The binder covers a surface of strands and loops on the target, a DUF2147 domain-containing protein from unclassified Alphaproteobacteria. Aromatic side chains lie there among serines, glutamines and charged residues.

Target sequence: MRWLLAAFLLTAAPAQAAPSYIVGTWFGHGQPEDKSSIYIDRMRADGTWQGEYRACSKGKSSGDQIQTGRWKLDGDILTLGVETVGGQFWPRTDTYKMLAHSATAQKYLSIGRNFVYTPQRVADDFKMPSCELTS

Starting minibinder, 82 residues: PGFSAGKQSLKLTHNGKTVEIPPSEEGEKFDSEKFFENLEELLNSDDDDDLAFARFILQMVFATYNDEKAREKYKELKEKLE

Co-folded model of the target and the binder:
């Protein structure tokens, strides 16, 4: 009897079927030491991702980058499998720990660098703002 | 056939200036010396926009490869440009 209950519990852990809270478009500032930089993460339900990054200096862009790839959320561990950077194939993996989330915000930690990001949900057609607006 | 990760360089362009980040094959150390050779023109520029672009590239490189020289130079440029 106890074995049957344990077998059920151990073998009945299916993957989550509900859409992930991470699906959507998120806008945030860069690492804590460089809050003038801004990014948009477009997390799609089919597991694809597009990241847009803009470095700002004195109210103007000093570097723009678009990245594409795939995302996977396993528990509270988010993995970004980056595939392209600037349209060029350049694979790498970024790993984050999701610390908190709500309908409008999330908080996650870059595991390797101990940097915490707090992006906000924005509309899916949100465009990268000018550096003058981000100071 | 599968991907040949690390056999491609990455080119970054801003305001007509292009920098190539050298490829890094699996199991090889990042070629920091070649990277800094490629970045030299921006690092020696009198134009703060060029230096800010170099700072952006340095941040990307140390975040990707944990290259200590890139991290140290990033901090130097951040102080200079702030």

None of these binders has been made or assayed, and every structure and binding effect is a computed prediction. Each variant is built on the running best, initially the starting design, and compared with it.

What happens with phenylalanine in place of Leu10, in the binder's first strand, and tyrosine in place of Phe56, in its second helix?

Prediction: The variant comes out behind. Neither it nor the starting design is placed reliably on the target, so contacts cannot tell us why.

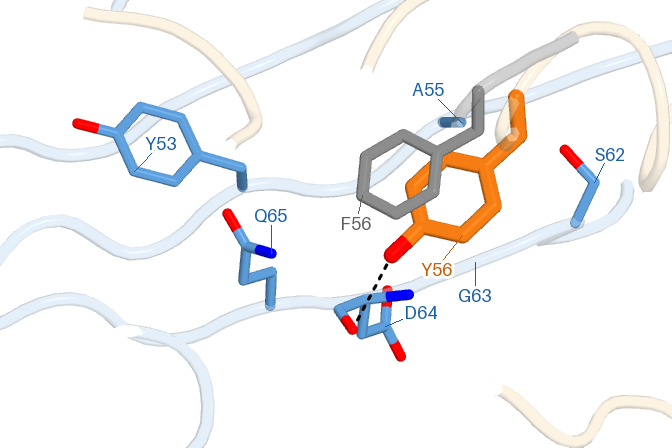
Tyrosine in place of Phe56, with the old side chain gray, the new one orange, and target residues including Tyr53, Ser62 and Gln65 blue. The close-ups each come from a single predicted structure, whose polar contacts are dashed; the text goes by what most predictions agree on, which may be fewer bonds.

How about tyrosine in place of Asp49 and serine in place of Arg55, both in the second helix?

Prediction: This is a poorer predicted binder. Opposite charges are removed together, but the binding mode stays uncertain and offers no explanation.

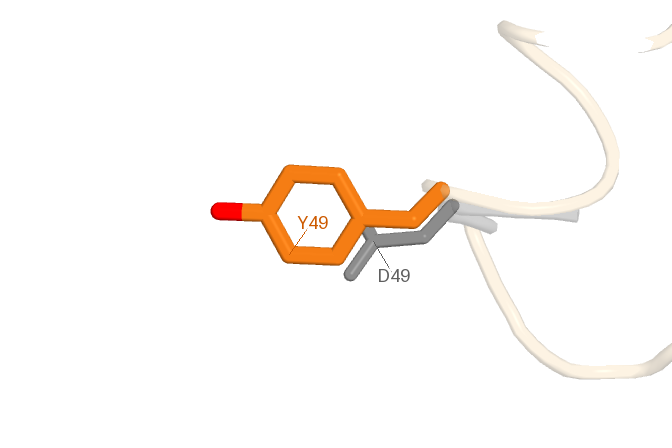
Tyrosine in place of Asp49, with the old binder overlaid on the new pose.

Suppose the same helix has glutamate in place of Asp49 and asparagine in place of Tyr65?

Prediction: Predicted binding is reduced. One mutation lengthens an acid and the other removes a ring, and without a dependable complex we cannot blame either.

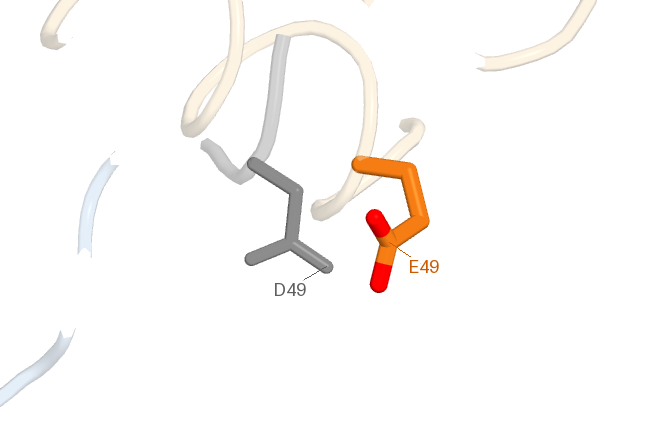
Glutamate in place of Asp49, with the old binder overlaid on the new pose.

What of alanine in place of both Leu10 and the third helix's Arg71?

Prediction: The variant underperforms in silico. Both side chains shrink to a methyl group, but where the binder sits remains unresolved.

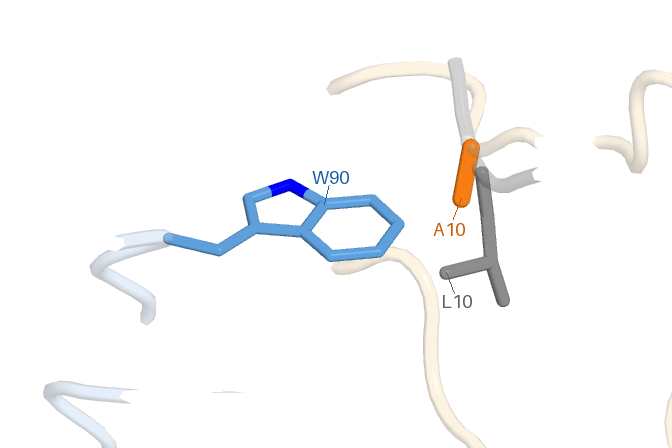
Alanine in place of Leu10 near target Trp90, with the old binder superimposed on the new pose.

What follows from asparagine in place of Asp46, in a loop, and methionine in place of Phe62, in the second helix?

Prediction: Predicted binding is essentially unchanged. Asn46 finds no consistent partner and Met62 only grazes the target's Glu33. The starting design remains the running best.

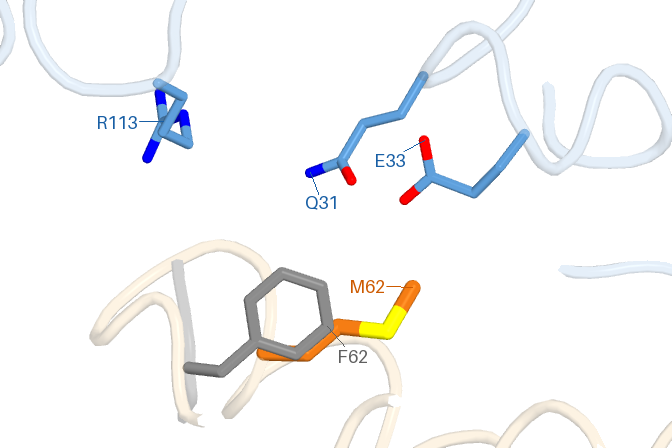
Methionine in place of Phe62, with target Gln31, Glu33 and Arg113.

And glutamate in place of the loop residue Gln8, with valine in place of Leu10?

Prediction: The pair is predicted to impair binding. It adds a negative charge and shortens a hydrophobic side chain, with no trustworthy interface to interpret.

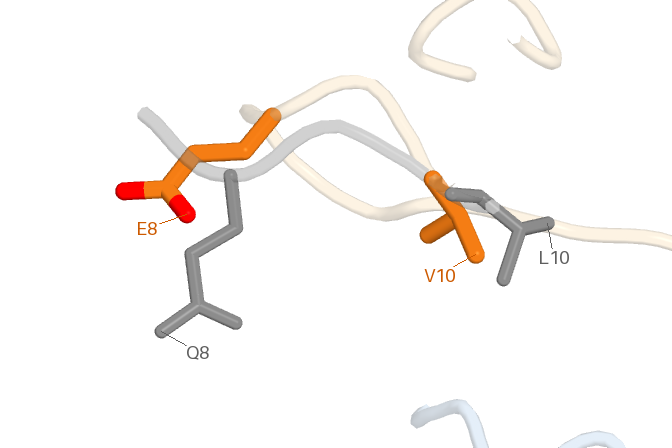
Valine in place of Leu10 and glutamate in place of Gln8, with the old binder overlaid on the new pose.

How does the binder fare with lysine in place of Gln8 and aspartate in place of Tyr65?

Prediction: It comes out behind. Both neutral positions become charged, but the placement is too doubtful to suggest a cause.

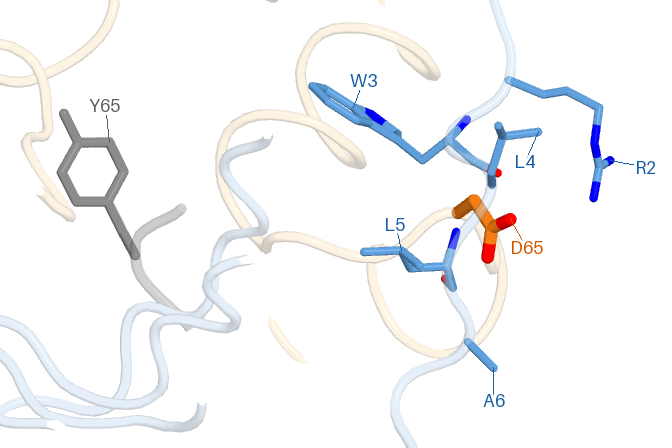
Aspartate in place of Tyr65 near target Arg2 through Ala6, with the old binder superimposed on the new pose.

What if we have glutamate in place of Arg55 and isoleucine in place of Tyr65?

Prediction: A poorer predicted binder results. A charge is reversed and a ring lost, again without a settled position on the target.

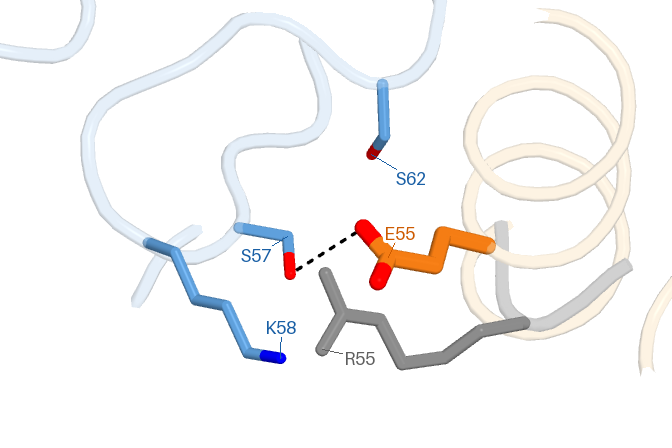
Glutamate in place of Arg55 near target Ser57, Lys58 and Ser62, with the old binder overlaid on the new pose.

In the third helix, what comes of serine in place of Tyr74 and arginine in place of Lys78?

Prediction: This variant underperforms in silico. Serine removes bulk while arginine keeps the charge, and no reliable contacts account for the result.

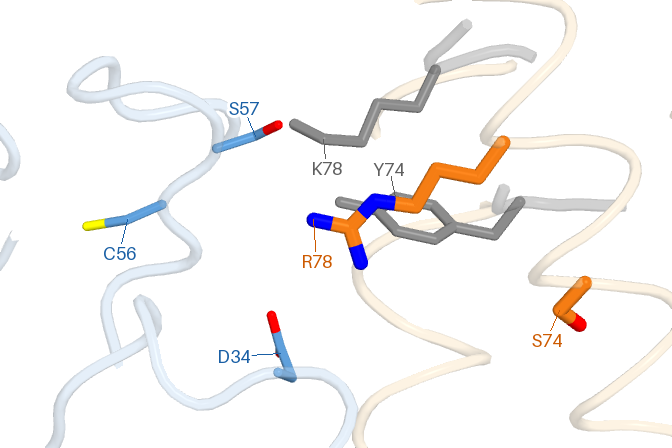
Arginine in place of Lys78 and serine in place of Tyr74 near target Asp34, Cys56 and Ser57, with the old binder superimposed on the new pose.

What about leucine in place of both Phe53 and Phe62, in the second helix?

Prediction: Predicted binding is reduced. Both positions stay hydrophobic, so size or ring shape may matter at one or both, though the complex is too uncertain to confirm it.

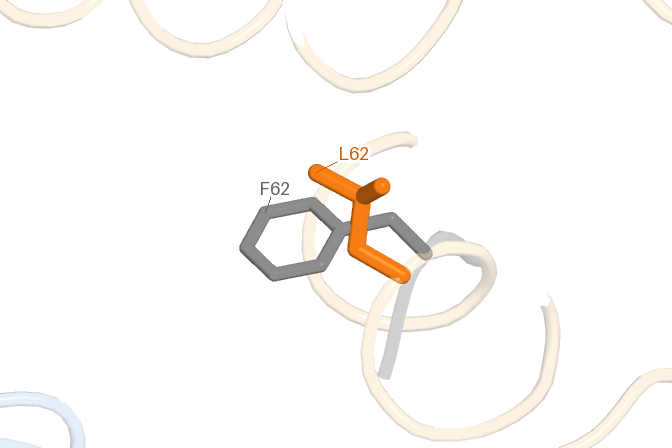
Leucine in place of Phe62, with the old binder overlaid on the new pose.

What do you expect from alanine in place of Asp49 and methionine in place of Phe56?

Prediction: The variant comes out far ahead and becomes the running best. The binder now has a defined position, with Met56 nestled against the target's Tyr53, Ser62 and Gln65, and Ala49 skimming the target loop at Lys60, Ser61 and Ser62. Flexible methionine may fit where a rigid ring is awkward, and small alanine may let the helix approach that loop. Since the mutations arrive together, neither gets sole credit.

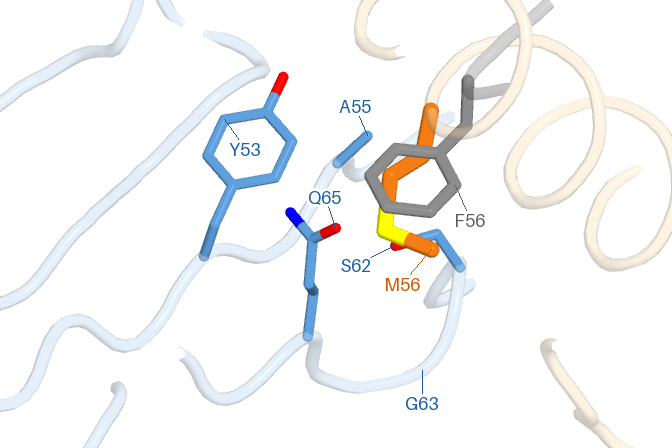
Methionine in place of Phe56, with target Tyr53, Ala55, Ser62, Gly63 and Gln65.

Farther along that helix, what is the effect of phenylalanine in place of Met60 and glutamine in place of Ala63?

Prediction: Predicted binding is improved, and both mutations carry forward. Met60 only brushes the target's Gln65, Val85 and Trp90, whereas Phe60 rests against Gln65 and Trp90, plausibly because a broad ring suits the flat tryptophan. Gln63 lies against target Arg113, as the alanine does. Elsewhere, binder Phe3 moves from target Pro91 to Asp94, and target Tyr53 loses its packing with binder Met56 and its hydrogen bond with binder Gln59. The pair's benefit apparently outweighs these losses.

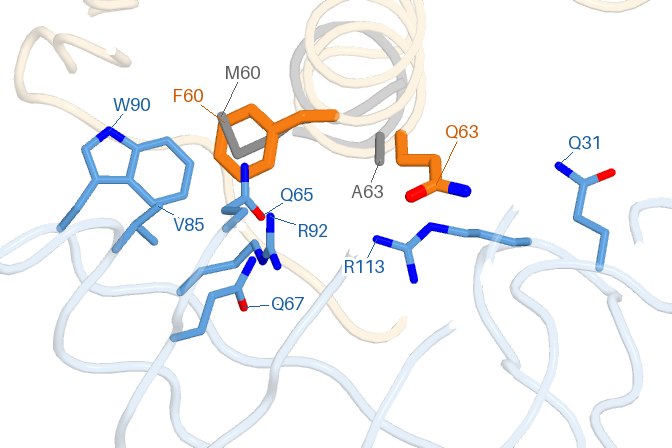
Phenylalanine in place of Met60 and glutamine in place of Ala63, with target residues including Gln65, Trp90 and Arg113.

How does this binder respond to serine in place of Arg55 and phenylalanine in place of Tyr65?

Prediction: It comes out about level, so the running best stands. Arg55 forms a salt bridge with the target's Asp34 and hydrogen bonds to its Ser36, Ser57 and Cys56 backbone, while Ser55 scarcely reaches target Ala55. Binder Phe3 and Lys78 also stop packing against target Asp94 and Asp34, respectively. However, Phe65 meets target Trp90 more fully than tyrosine does, binder Thr64 settles against target Arg92, and Lys78 takes over the bonds to Ser36 and Cys56. These gains may offset the losses.

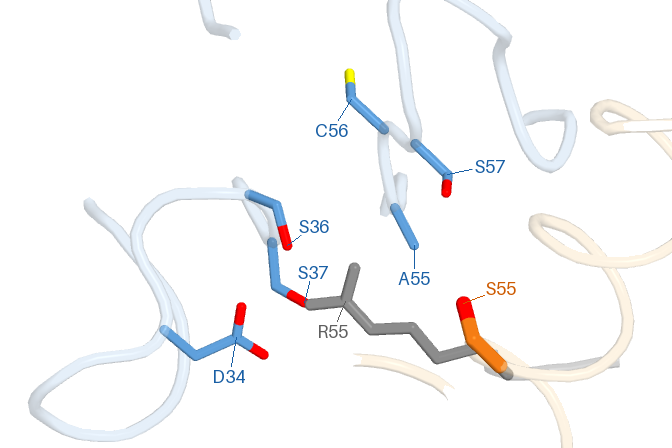
Serine in place of Arg55, with target residues including Asp34, Ser36, Cys56 and Ser57.

What happens with proline in place of Gly6, in a loop, and asparagine in place of His14, in the first strand?

Prediction: This is a better predicted binder and the new running best. Pro6 presses against the target's Trp90 and Pro91, which glycine only grazes, and binder Ala5 and Gln8 join it against Trp90. Proline's ring may both supply surface and stiffen the loop. His14 lies against target Ser62 and Gly63 and hydrogen bonds to the backbone of Ser61 and Gly63, whereas Asn14 bonds to the Ser62 backbone. Binder Gln63 gains a bond to the target's Gln31 backbone, while binder Phe3 leaves target Asp94 and binder Arg55 loses its bond to target Ser57. Each mutation's separate contribution is unknown.

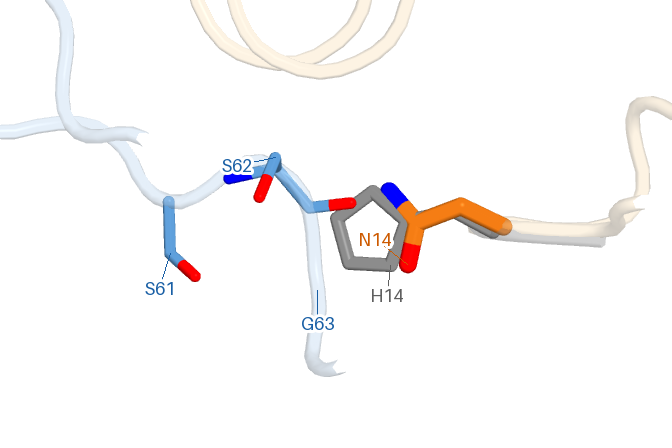
Asparagine in place of His14, with target Ser61, Ser62 and Gly63.

What about tyrosine in place of Gln59, in the second helix, and tryptophan in place of Leu81, in the third?

Prediction: The pair is predicted to impair binding and is not kept. Gln59 hydrogen bonds to the target's Ser37. Tyr59 instead bonds to its Tyr117 and Gly30 backbone and leans on its Gln31 and Tyr53, while binder Gln63 switches its bond from Gln31 to Tyr117. Leu81 covers target Ser57 and Lys58, but Trp81 retains only Lys58. The larger side chains may disturb the fit, though the contacts do not clearly explain the decline.

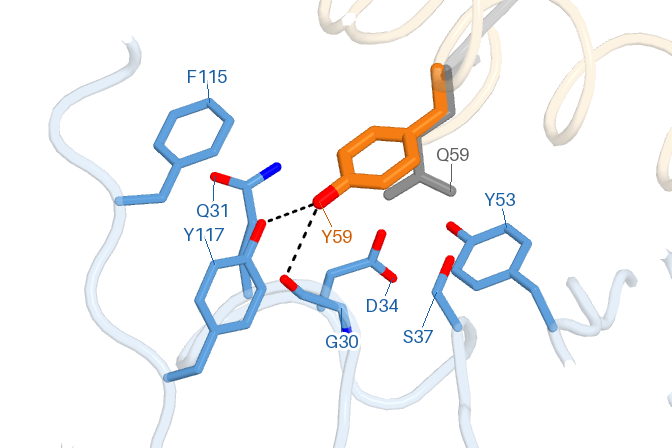
Tyrosine in place of Gln59, with target residues including Gly30, Gln31, Ser37, Tyr53 and Tyr117.

Suppose we have alanine in place of Lys11, in the first strand, and asparagine in place of Glu82, at the binder's C-terminus?

Prediction: Predicted binding is about the same, and the running best stays. Position 11 hydrogen bonds to target Gln88 through its own backbone, which alanine preserves. Asn82 removes a negative charge near target Asp34 and bonds to target Ser36, but binder Gln63 loses its bond to the target's Gln31 backbone. These effects may be small, or may cancel.

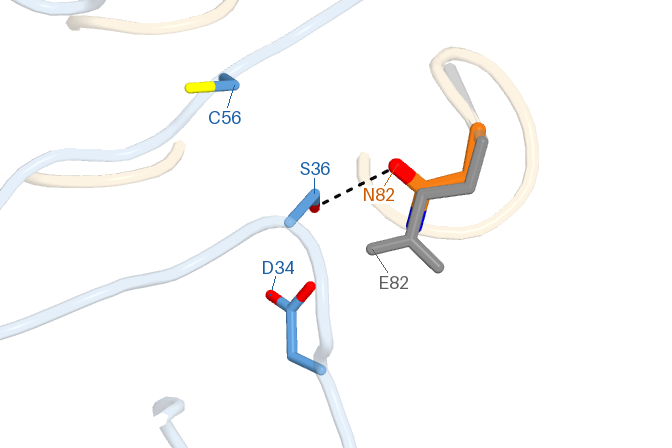
Asparagine in place of Glu82, with target Asp34, Ser36 and Cys56.

What follows from aspartate in place of Ala49 and phenylalanine in place of Met56, restoring those starting residues?

Prediction: The variant underperforms in silico and is dropped. Where alanine only skims the loop, Asp49 forms a salt bridge with target Lys60, and binder Asp48 gains one with target Lys58. Phe56 lies against the target's Tyr53, Ala55 and Gly63, giving up methionine's contact with Ser62 and Gln65. Farther away, binder Pro6 and Gln8 gain packing with target Arg92 and Phe89, respectively, but Phe3 leaves target Arg113, Ala5 leaves target Trp90, and Gln8 loses its bond to the Phe89 backbone. The binder seems to shift, and salt bridges, which compete with water, may not repay the cost.

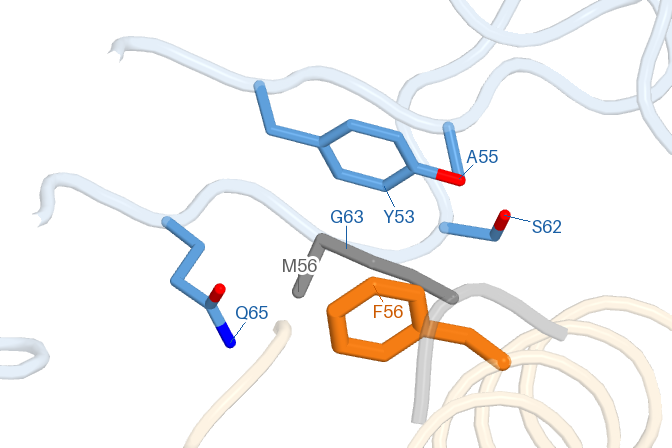
Phenylalanine in place of Met56, with target Tyr53, Ala55, Ser62, Gly63 and Gln65.

The best design overall carries Pro6, Asn14, Ala49, Met56, Phe60 and Gln63. It is a far better predicted binder than the start, with a confidently modelled interface.

Final sequence: PGFSAPKQSLKLTNNGKTVEIPPSEEGEKFDSEKFFENLEELLNSDDDADLAFARMILQFVFQTYNDEKAREKYKELKEKLE

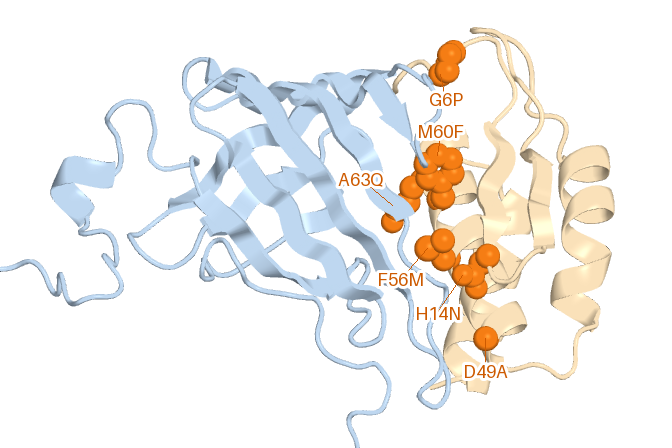
The whole final complex, with the target pale blue, the binder pale orange, and side chains that differ from the start as orange spheres.

What, then, does this target want? The predictions favor a second helix with small Ala49 and flexible, hydrophobic Met56 beside the target's Ser62 loop, and aromatic Phe60 against its Trp90. Binder Ala5, Pro6, Gln8 and Leu10 gather around that same tryptophan, while the amides of Asn14 and Gln63 reach the target's backbone. The support for the retained mutations comes in pairs.

In the model, binder Arg55, Tyr74 and Lys78 supply positive charge or hydrogen bonds around target Asp34, although losing Arg55 can be tolerated when other contacts form. Binder Phe62 adds packing against target Phe115, and Leu81 against target Ser57 and Lys58. The predictions favor avoiding an acid at 49 combined with an aromatic ring at 56, and bulky aromatics at 59 and 81 together, even when these offer new salt bridges or hydrogen bonds.